The target is a putative toxin-antitoxin system toxin component of the PIN family, from Bacillota.

Target sequence: MRIMIDTNVLISAILFPGSSPTITLQKVIEKHNLVLCSHIIDEVHIVFERKFPEKIKNLERFLSKLSYELVYTPLDIEMNKYPQIRDNGDLPILVSAILADVDIIITGDKDFQSIEIEKPIVLTPREFLNIY

Starting binder sequence: QYTKEQQKRIKNAIKKFLKRKIKETKDEDEKEEYQYFLKEAEEYSKEDDFEGFEDLIFEIFEEDDDVLEEFADVVFEANLN

In silico complex, binder last:
Amino acid sequence: MRIMIDTNVLISAILFPGSSPTITLQKVIEKHNLVLCSHIIDEVHIVFERKFPEKIKNLERFLSKLSYELVYTPLDIEMNKYPQIRDNGDLPILVSAILADVDIIITGDKDFQSIEIEKPIVLTPREFLNIY
Amino acid sequence: QYTKEQQKRIKNAIKKFLKRKIKETKDEDEKEEYQYFLKEAEEYSKEDDFEGFEDLIFEIFEEDDDVLEEFADVVFEANLN
């Protein structure tokens, strides 16, 4: 399956090697196909620049070794074409996943799960590990 | 990976953060959520289950991203690879 992992899951996978985000990332890379959008990549850099600026080169090394398909987030999103979500900051991720035709979004944010769409399926790291 | 000393510093920082949030938070539902997190943090600490503690940190991070700043010093001392 083609599986998108959101920003916070990816950050947690980098920082917390024993966590469900890390186990999830490893399983996606080993058994499926990881998809990241350019918006997620930009957000991960922003978080590291603000909170861990001395580790930017370590982040870049991690991303360069990570096996993933990069998809580009549209710059101009017509919000009325897509399901409404509470946090407009999450809309670029949802739109990227829909346009790239990914099967699953993995996020800890249950607000994604309130969206009434058939595809992509929205799961937490623990839900993904329990099902797949 | 975190050493046992680093793990102890993370555990203490997270518990301190949660105790502060419980005192500062006025919304009763949010306060109950921080109280739940603190109870879980104490249980994972008693069991010496740091992998479970790391999952708890992710859950806290989803609700309050300020938690990352509580252990930035430990992360800077640990080599991020």

All structures and outcomes described here are computed, and none has been confirmed by experiment.

## Mutant 1: L80R

Binder residue L80, in the C-terminal loop, rests against target I14, K55 and N58, and its backbone hydrogen bonds to N58. The substitution L80R lowers predicted affinity relative to the template, the best design so far, which here is the starting binder. R80 holds no stable contact, and the binder shifts: its E51 and E54 pair with target R126, while its Y2 and E54 lose hydrogen bonds to the target backbone. A positive charge probably sits poorly beside target K55.

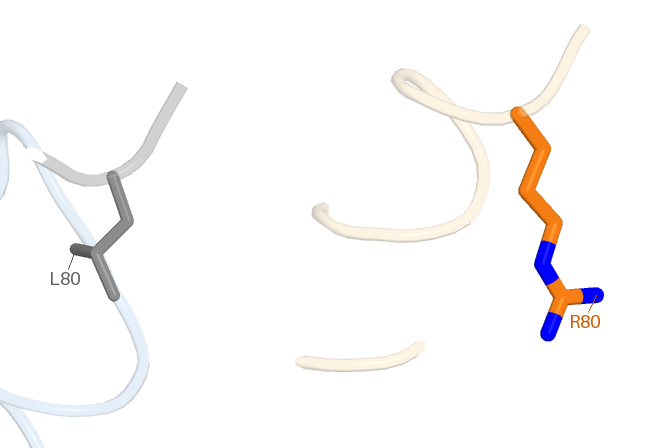
L80R, with the old binder laid onto the new pose and no target residue near enough to draw; in close-ups the old side chain is gray, the new one orange and target residues blue. Here and below, any dashes link polar atoms that lie close in one sampled model; a bond that most other predictions lack is treated as absent in the text.

## Mutant 2: D55R

In binder helix 3, D55 touches target S19 and S20, hydrogen bonds to the side chain and backbone of S20, and forms a salt bridge with R126. With D55R, predicted binding is much weaker. The model cannot place this mutant reliably. Arginine cannot accept hydrogen bonds as aspartate does, and it would likely repel target R126.

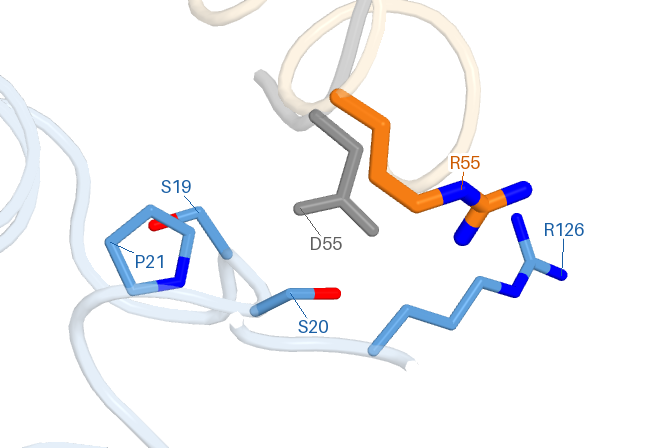
D55R with target S19, S20, P21 and R126.

## Mutant 3: L80I

L80I substitutes an isomer for the leucine lying against target I14, K55 and N58. The calculation disfavors it. No dependable pose emerges, so the new contacts are unknown. Isoleucine is just as hydrophobic but branches at the beta carbon, next to the backbone, which suggests that shape matters here.

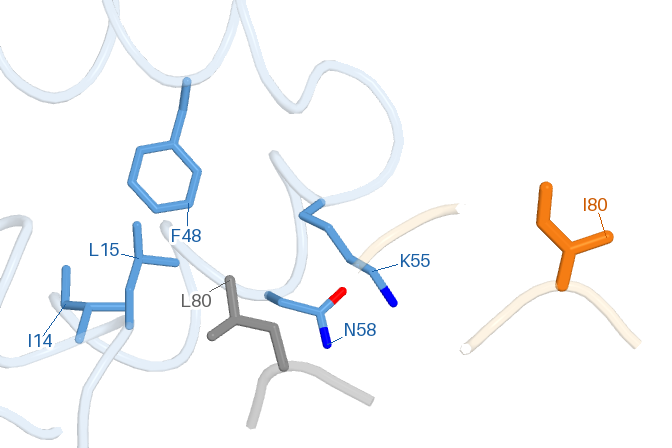
L80I laid onto the template's pose, with target I14, L15, F48, K55 and N58.

## Mutant 4: E54D

Binder E54, in helix 3, lies along target loop residues F16, G18 and S19 and hydrogen bonds to the G18 backbone. Shortening it by one methylene, E54D, brings a predicted loss. D54 still touches G18 and S19 but loses F16 and the hydrogen bond. The charge is the same, so reach appears to be what is missing.

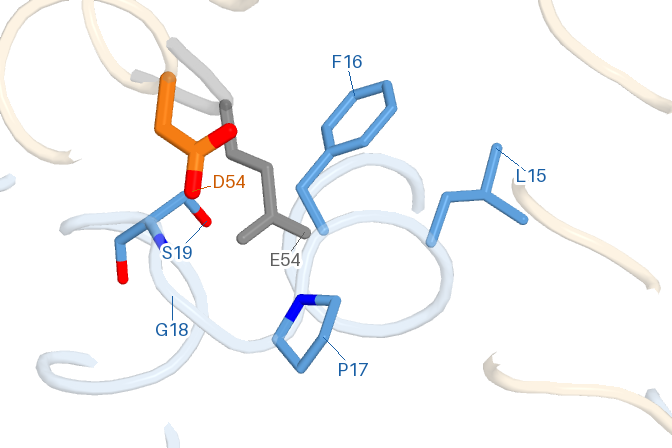
E54D with target L15 through S19.

## Mutant 5: L80V

L80V places a smaller hydrophobic residue where leucine meets target I14, K55 and N58. Predicted binding is reduced. V80 makes no lasting contact, and the binder shifts as it does with L80R, trading the same backbone hydrogen bonds for salt bridges to target R126. Short and beta-branched, valine seems unable to hold the loop in place.

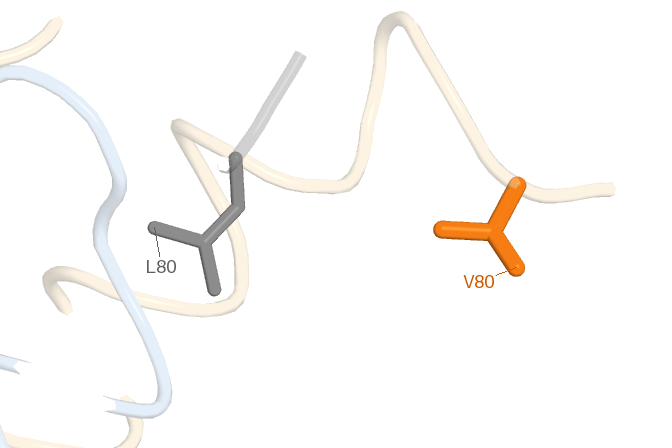
L80V, with the old binder laid onto the new pose and no target residue within drawing range.

## Mutant 6: E54R

E54R lengthens the side chain that contacts target F16, G18 and S19, and reverses its charge. Predicted affinity is far lower. The binding pose becomes uncertain, so any explanation is tentative. Exposed backbone NH groups in a loop suit a hydrogen bond acceptor such as glutamate, whereas arginine's side chain is a donor.

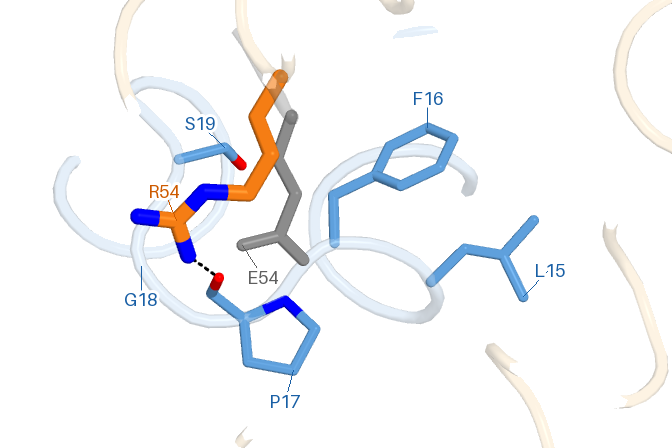
E54R with target L15 through S19.

## Mutant 7: V74I

V74, in binder helix 4, has no consistent contact with the target, and V74I adds one carbon to it. Predicted binding is improved, and this mutant becomes the template. I74 also stays clear of the target. Elsewhere, binder Y2 gains contact with target F16, while binder F76 loses target F52 and K55. These changes do not clearly explain the gain, which may arise from packing within the binder.

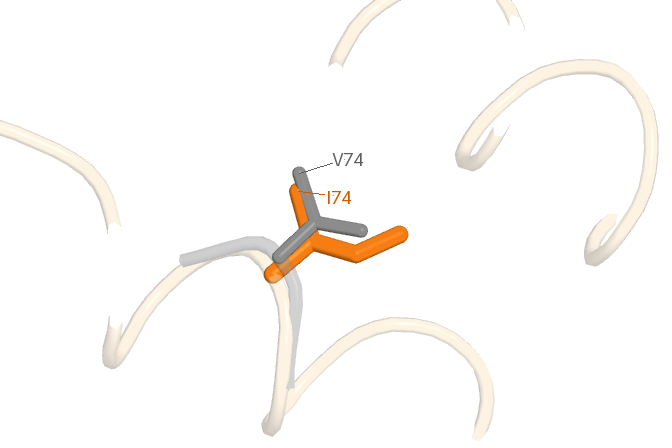
V74I, with no target residue close enough to draw.

## Mutant 8: E51N

Binder E51, in helix 3, touches only target G18. When E51N removes its charge, predicted binding is essentially unchanged, and the substitution is not kept. N51 makes the same contact, which evidently needs no acidic group.

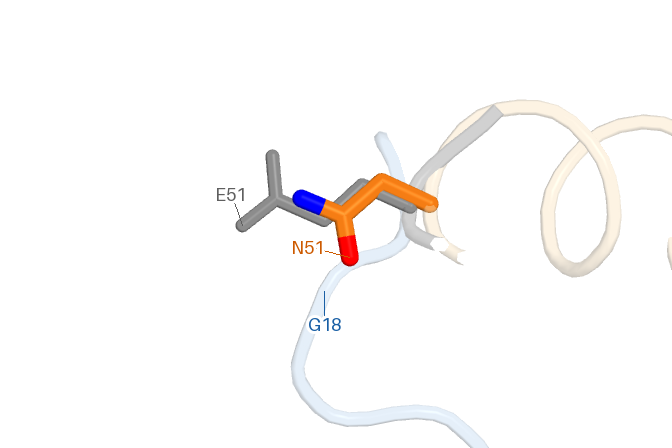
E51N with target G18.

## Mutant 9: V75A

V75, in binder helix 4, sits against target L15 and F52. Trimming it with V75A produces a large predicted loss. A75 only grazes L15, and other contacts disappear, including binder L68 with target K51 and binder Y2 with target F16. New salt bridges from binder D65 to target R50 and K51 do not compensate. Valine's two methyl groups probably fill a hydrophobic space that alanine leaves empty.

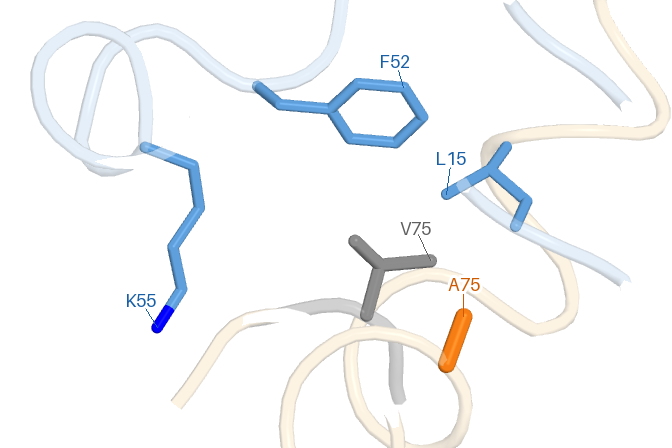
V75A with target L15, F52 and K55.

## Mutant 10: F58S

From binder helix 3, F58 nestles among target N8, V9, S12, P21, G108 and P125. F58S is disfavored by the calculation. The serine merely brushes target S12, F16 and P21, and binder E54 loses its packing with target G18 and S19. A large ring seems necessary to span this partly nonpolar pocket.

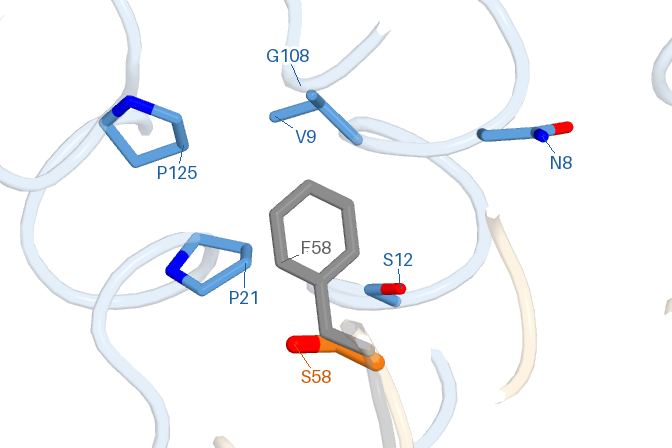
F58S with target N8, V9, S12, P21, G108 and P125.

## Mutant 11: E51D

E51D shortens the glutamate beside target G18 while keeping its charge. Predicted affinity stays about level, and the template is retained. D51 still touches G18. Binder E62 gains a hydrogen bond to the target D109 backbone, and binder E54 loses its packing on G18. Position 51 appears tolerant of both length and charge among these polar residues.

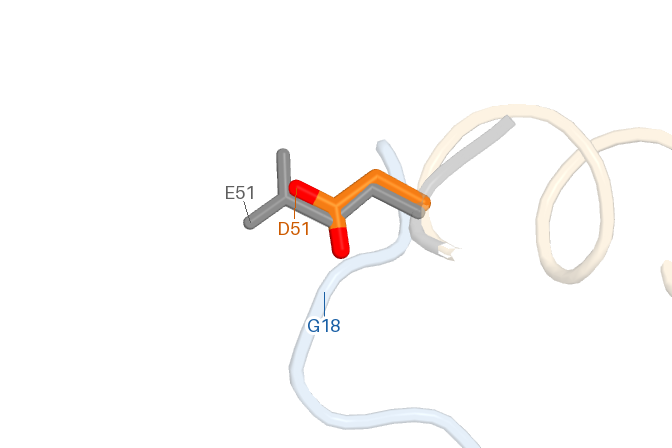
E51D with target G18.

## Mutant 12: E59D

Binder E59, in helix 3, makes no persistent contact with the target. E59D leaves predicted binding about the same and is not carried forward. D59 does form a salt bridge with target R126. That arginine already pairs with binder D55, and a second partner may add little once the cost of shedding water is paid.

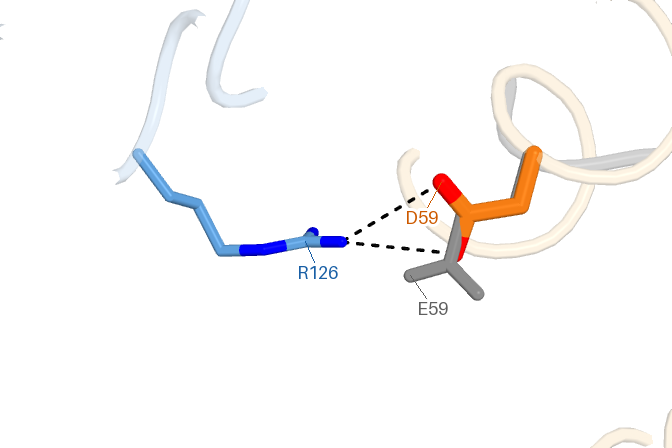
E59D with target R126.

## Mutant 13: L80M

In the current template, binder L80 touches target K55 and keeps its backbone hydrogen bond to N58. The calculation finds little difference with L80M, so leucine stays. M80 preserves both interactions and also reaches target I14 and L15. Uncharged, flexible and free of beta branching, methionine can plausibly fit where leucine does, although its extra contacts bring no predicted gain.

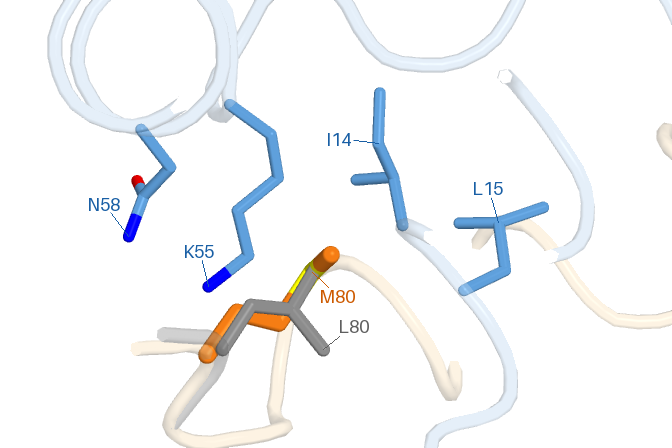
L80M with target I14, L15, K55 and N58.

## Mutant 14: E62N

Binder E62, in helix 3, touches target N8 and G108 and lies close to the like charge of target D6. With E62N, predicted binding is stronger, and this mutant, which also carries V74I, becomes the template. N62 hydrogen bonds to N8 and still contacts G108. The neutral amide probably relieves repulsion from D6 while remaining a good polar partner.

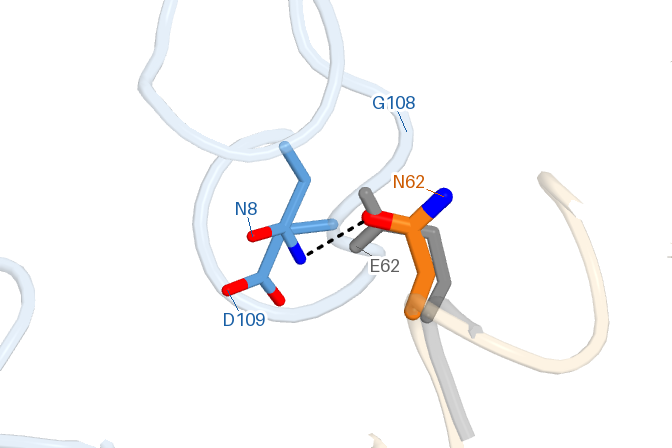
E62N with target N8, G108 and D109.

## Mutant 15: E54L

Binder E54 now hydrogen bonds to the backbone of both target G18 and S19, and touches these residues and F16. The nonpolar substitution E54L sharply reduces predicted binding. L54 keeps only the contact with S19, and binder E51 and D55 lose packing against the same loop. Leucine's side chain cannot hydrogen bond at all. Taken with the aspartate and arginine mutants, this suggests that the site needs both glutamate's length and its acceptor oxygens.

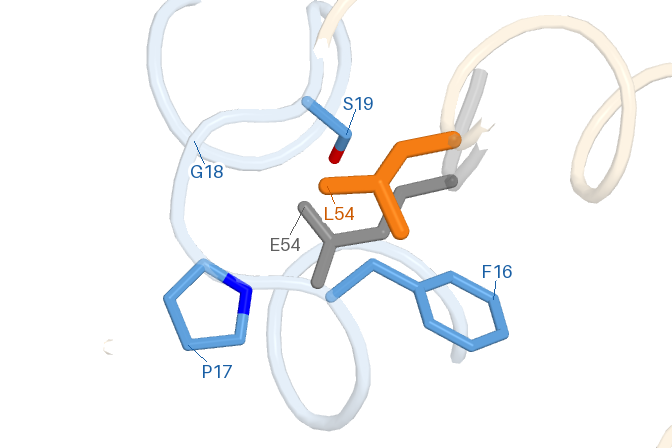
E54L with target F16, P17, G18 and S19.

## Mutant 16: D73P

D73 lies in binder helix 4 and has no regular contact with the target. For D73P, predicted affinity is lower. P73 does not engage the target either, and the only change is a new backbone hydrogen bond from binder V75 to target K55, so the contacts do not explain the loss. Proline lacks a backbone NH and may destabilize the helix that presents A72 and V75.

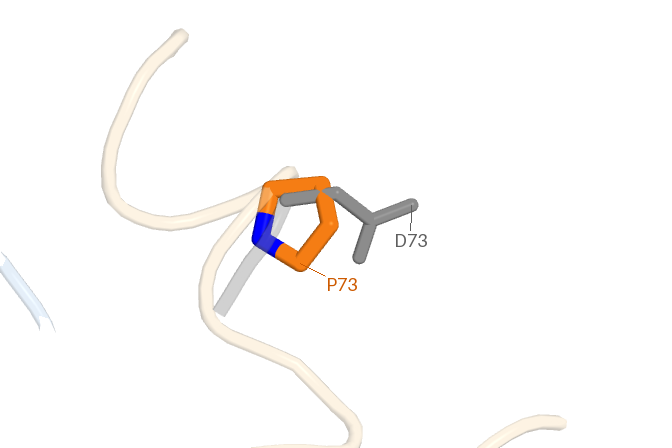
D73P, with no target residue near enough to show.

## Mutant 17: A72G

Binder A72, in helix 4, sets its methyl group against target F52. A72G gives a predicted loss. G72 scarcely reaches the ring. Removing the methyl probably leaves a small gap, and glycine's flexibility may also loosen the helix.

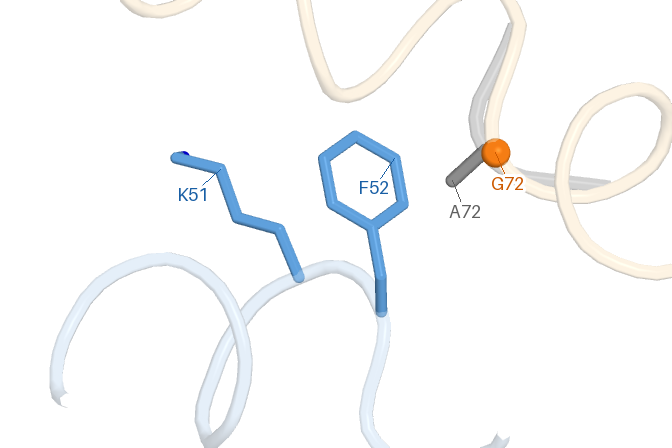
A72G with target K51 and F52.

## Mutant 18: L80F

L80F puts an aromatic ring where binder L80 touches target K55 and hydrogen bonds through its backbone to N58. Predicted binding is weaker. F80 contacts target L15 and K55 but loses the bond to N58. Binder F76 gains contacts with target F52 and P53, while binder E54 loses its hydrogen bond to target S19. The rigid ring is probably too bulky to let the loop sit as it does with leucine or methionine.

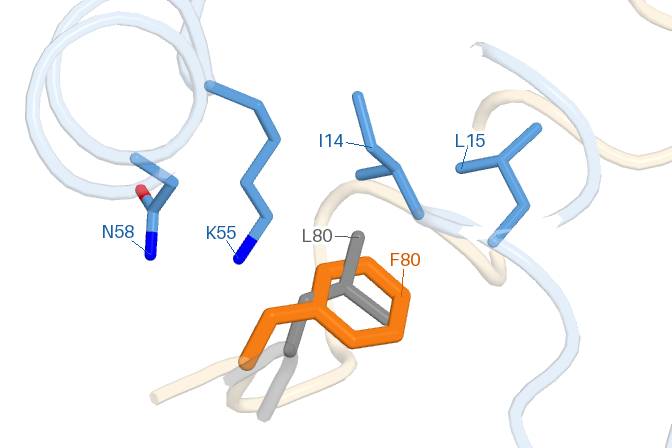
L80F with target I14, L15, K55 and N58.

## The resulting design

The best design is mutant 14, which combines V74I and E62N. Its predicted binding is much stronger than that of the starting binder, and its interface is modelled with confidence.

Final binder sequence: QYTKEQQKRIKNAIKKFLKRKIKETKDEDEKEEYQYFLKEAEEYSKEDDFEGFEDLIFEIFNEDDDVLEEFADIVFEANLN

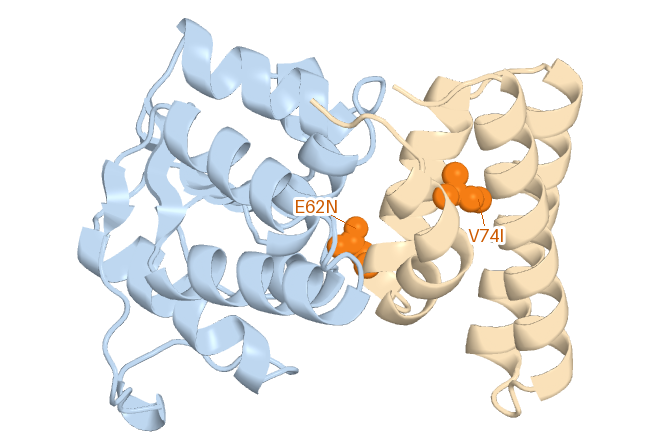
The final complex, with the target pale blue, the binder pale orange and the side chains that differ from the start as orange spheres.

## What the target wants from a binder

On binder helix 3, the predictions favor glutamate at 54, long enough to hydrogen bond to the backbone of target G18 and S19, and aspartate at 55, paired with target S20 and R126. They favor a large ring at 58, in the pocket bounded by target V9, P21 and P125, and a neutral amide at 62, near target N8 and the acidic D6. Binder positions 51 and 59 tolerate the polar substitutions tried.

On binder helix 4, the predictions favor close hydrophobic packing: alanine at 72 against target F52, and valine at 75 against target L15 and F52. Isoleucine is preferred to valine at 74, although it makes no steady target contact. In the loop that follows, leucine or methionine at 80 keeps the backbone hydrogen bond to target N58.

The largest predicted losses come from arginine at binder position 54 or 55, leucine at 54 and alanine at 75. The predictions also argue against shrinking 54, 58 or 72, against proline at 73, and against a positively charged, beta-branched or aromatic side chain at 80.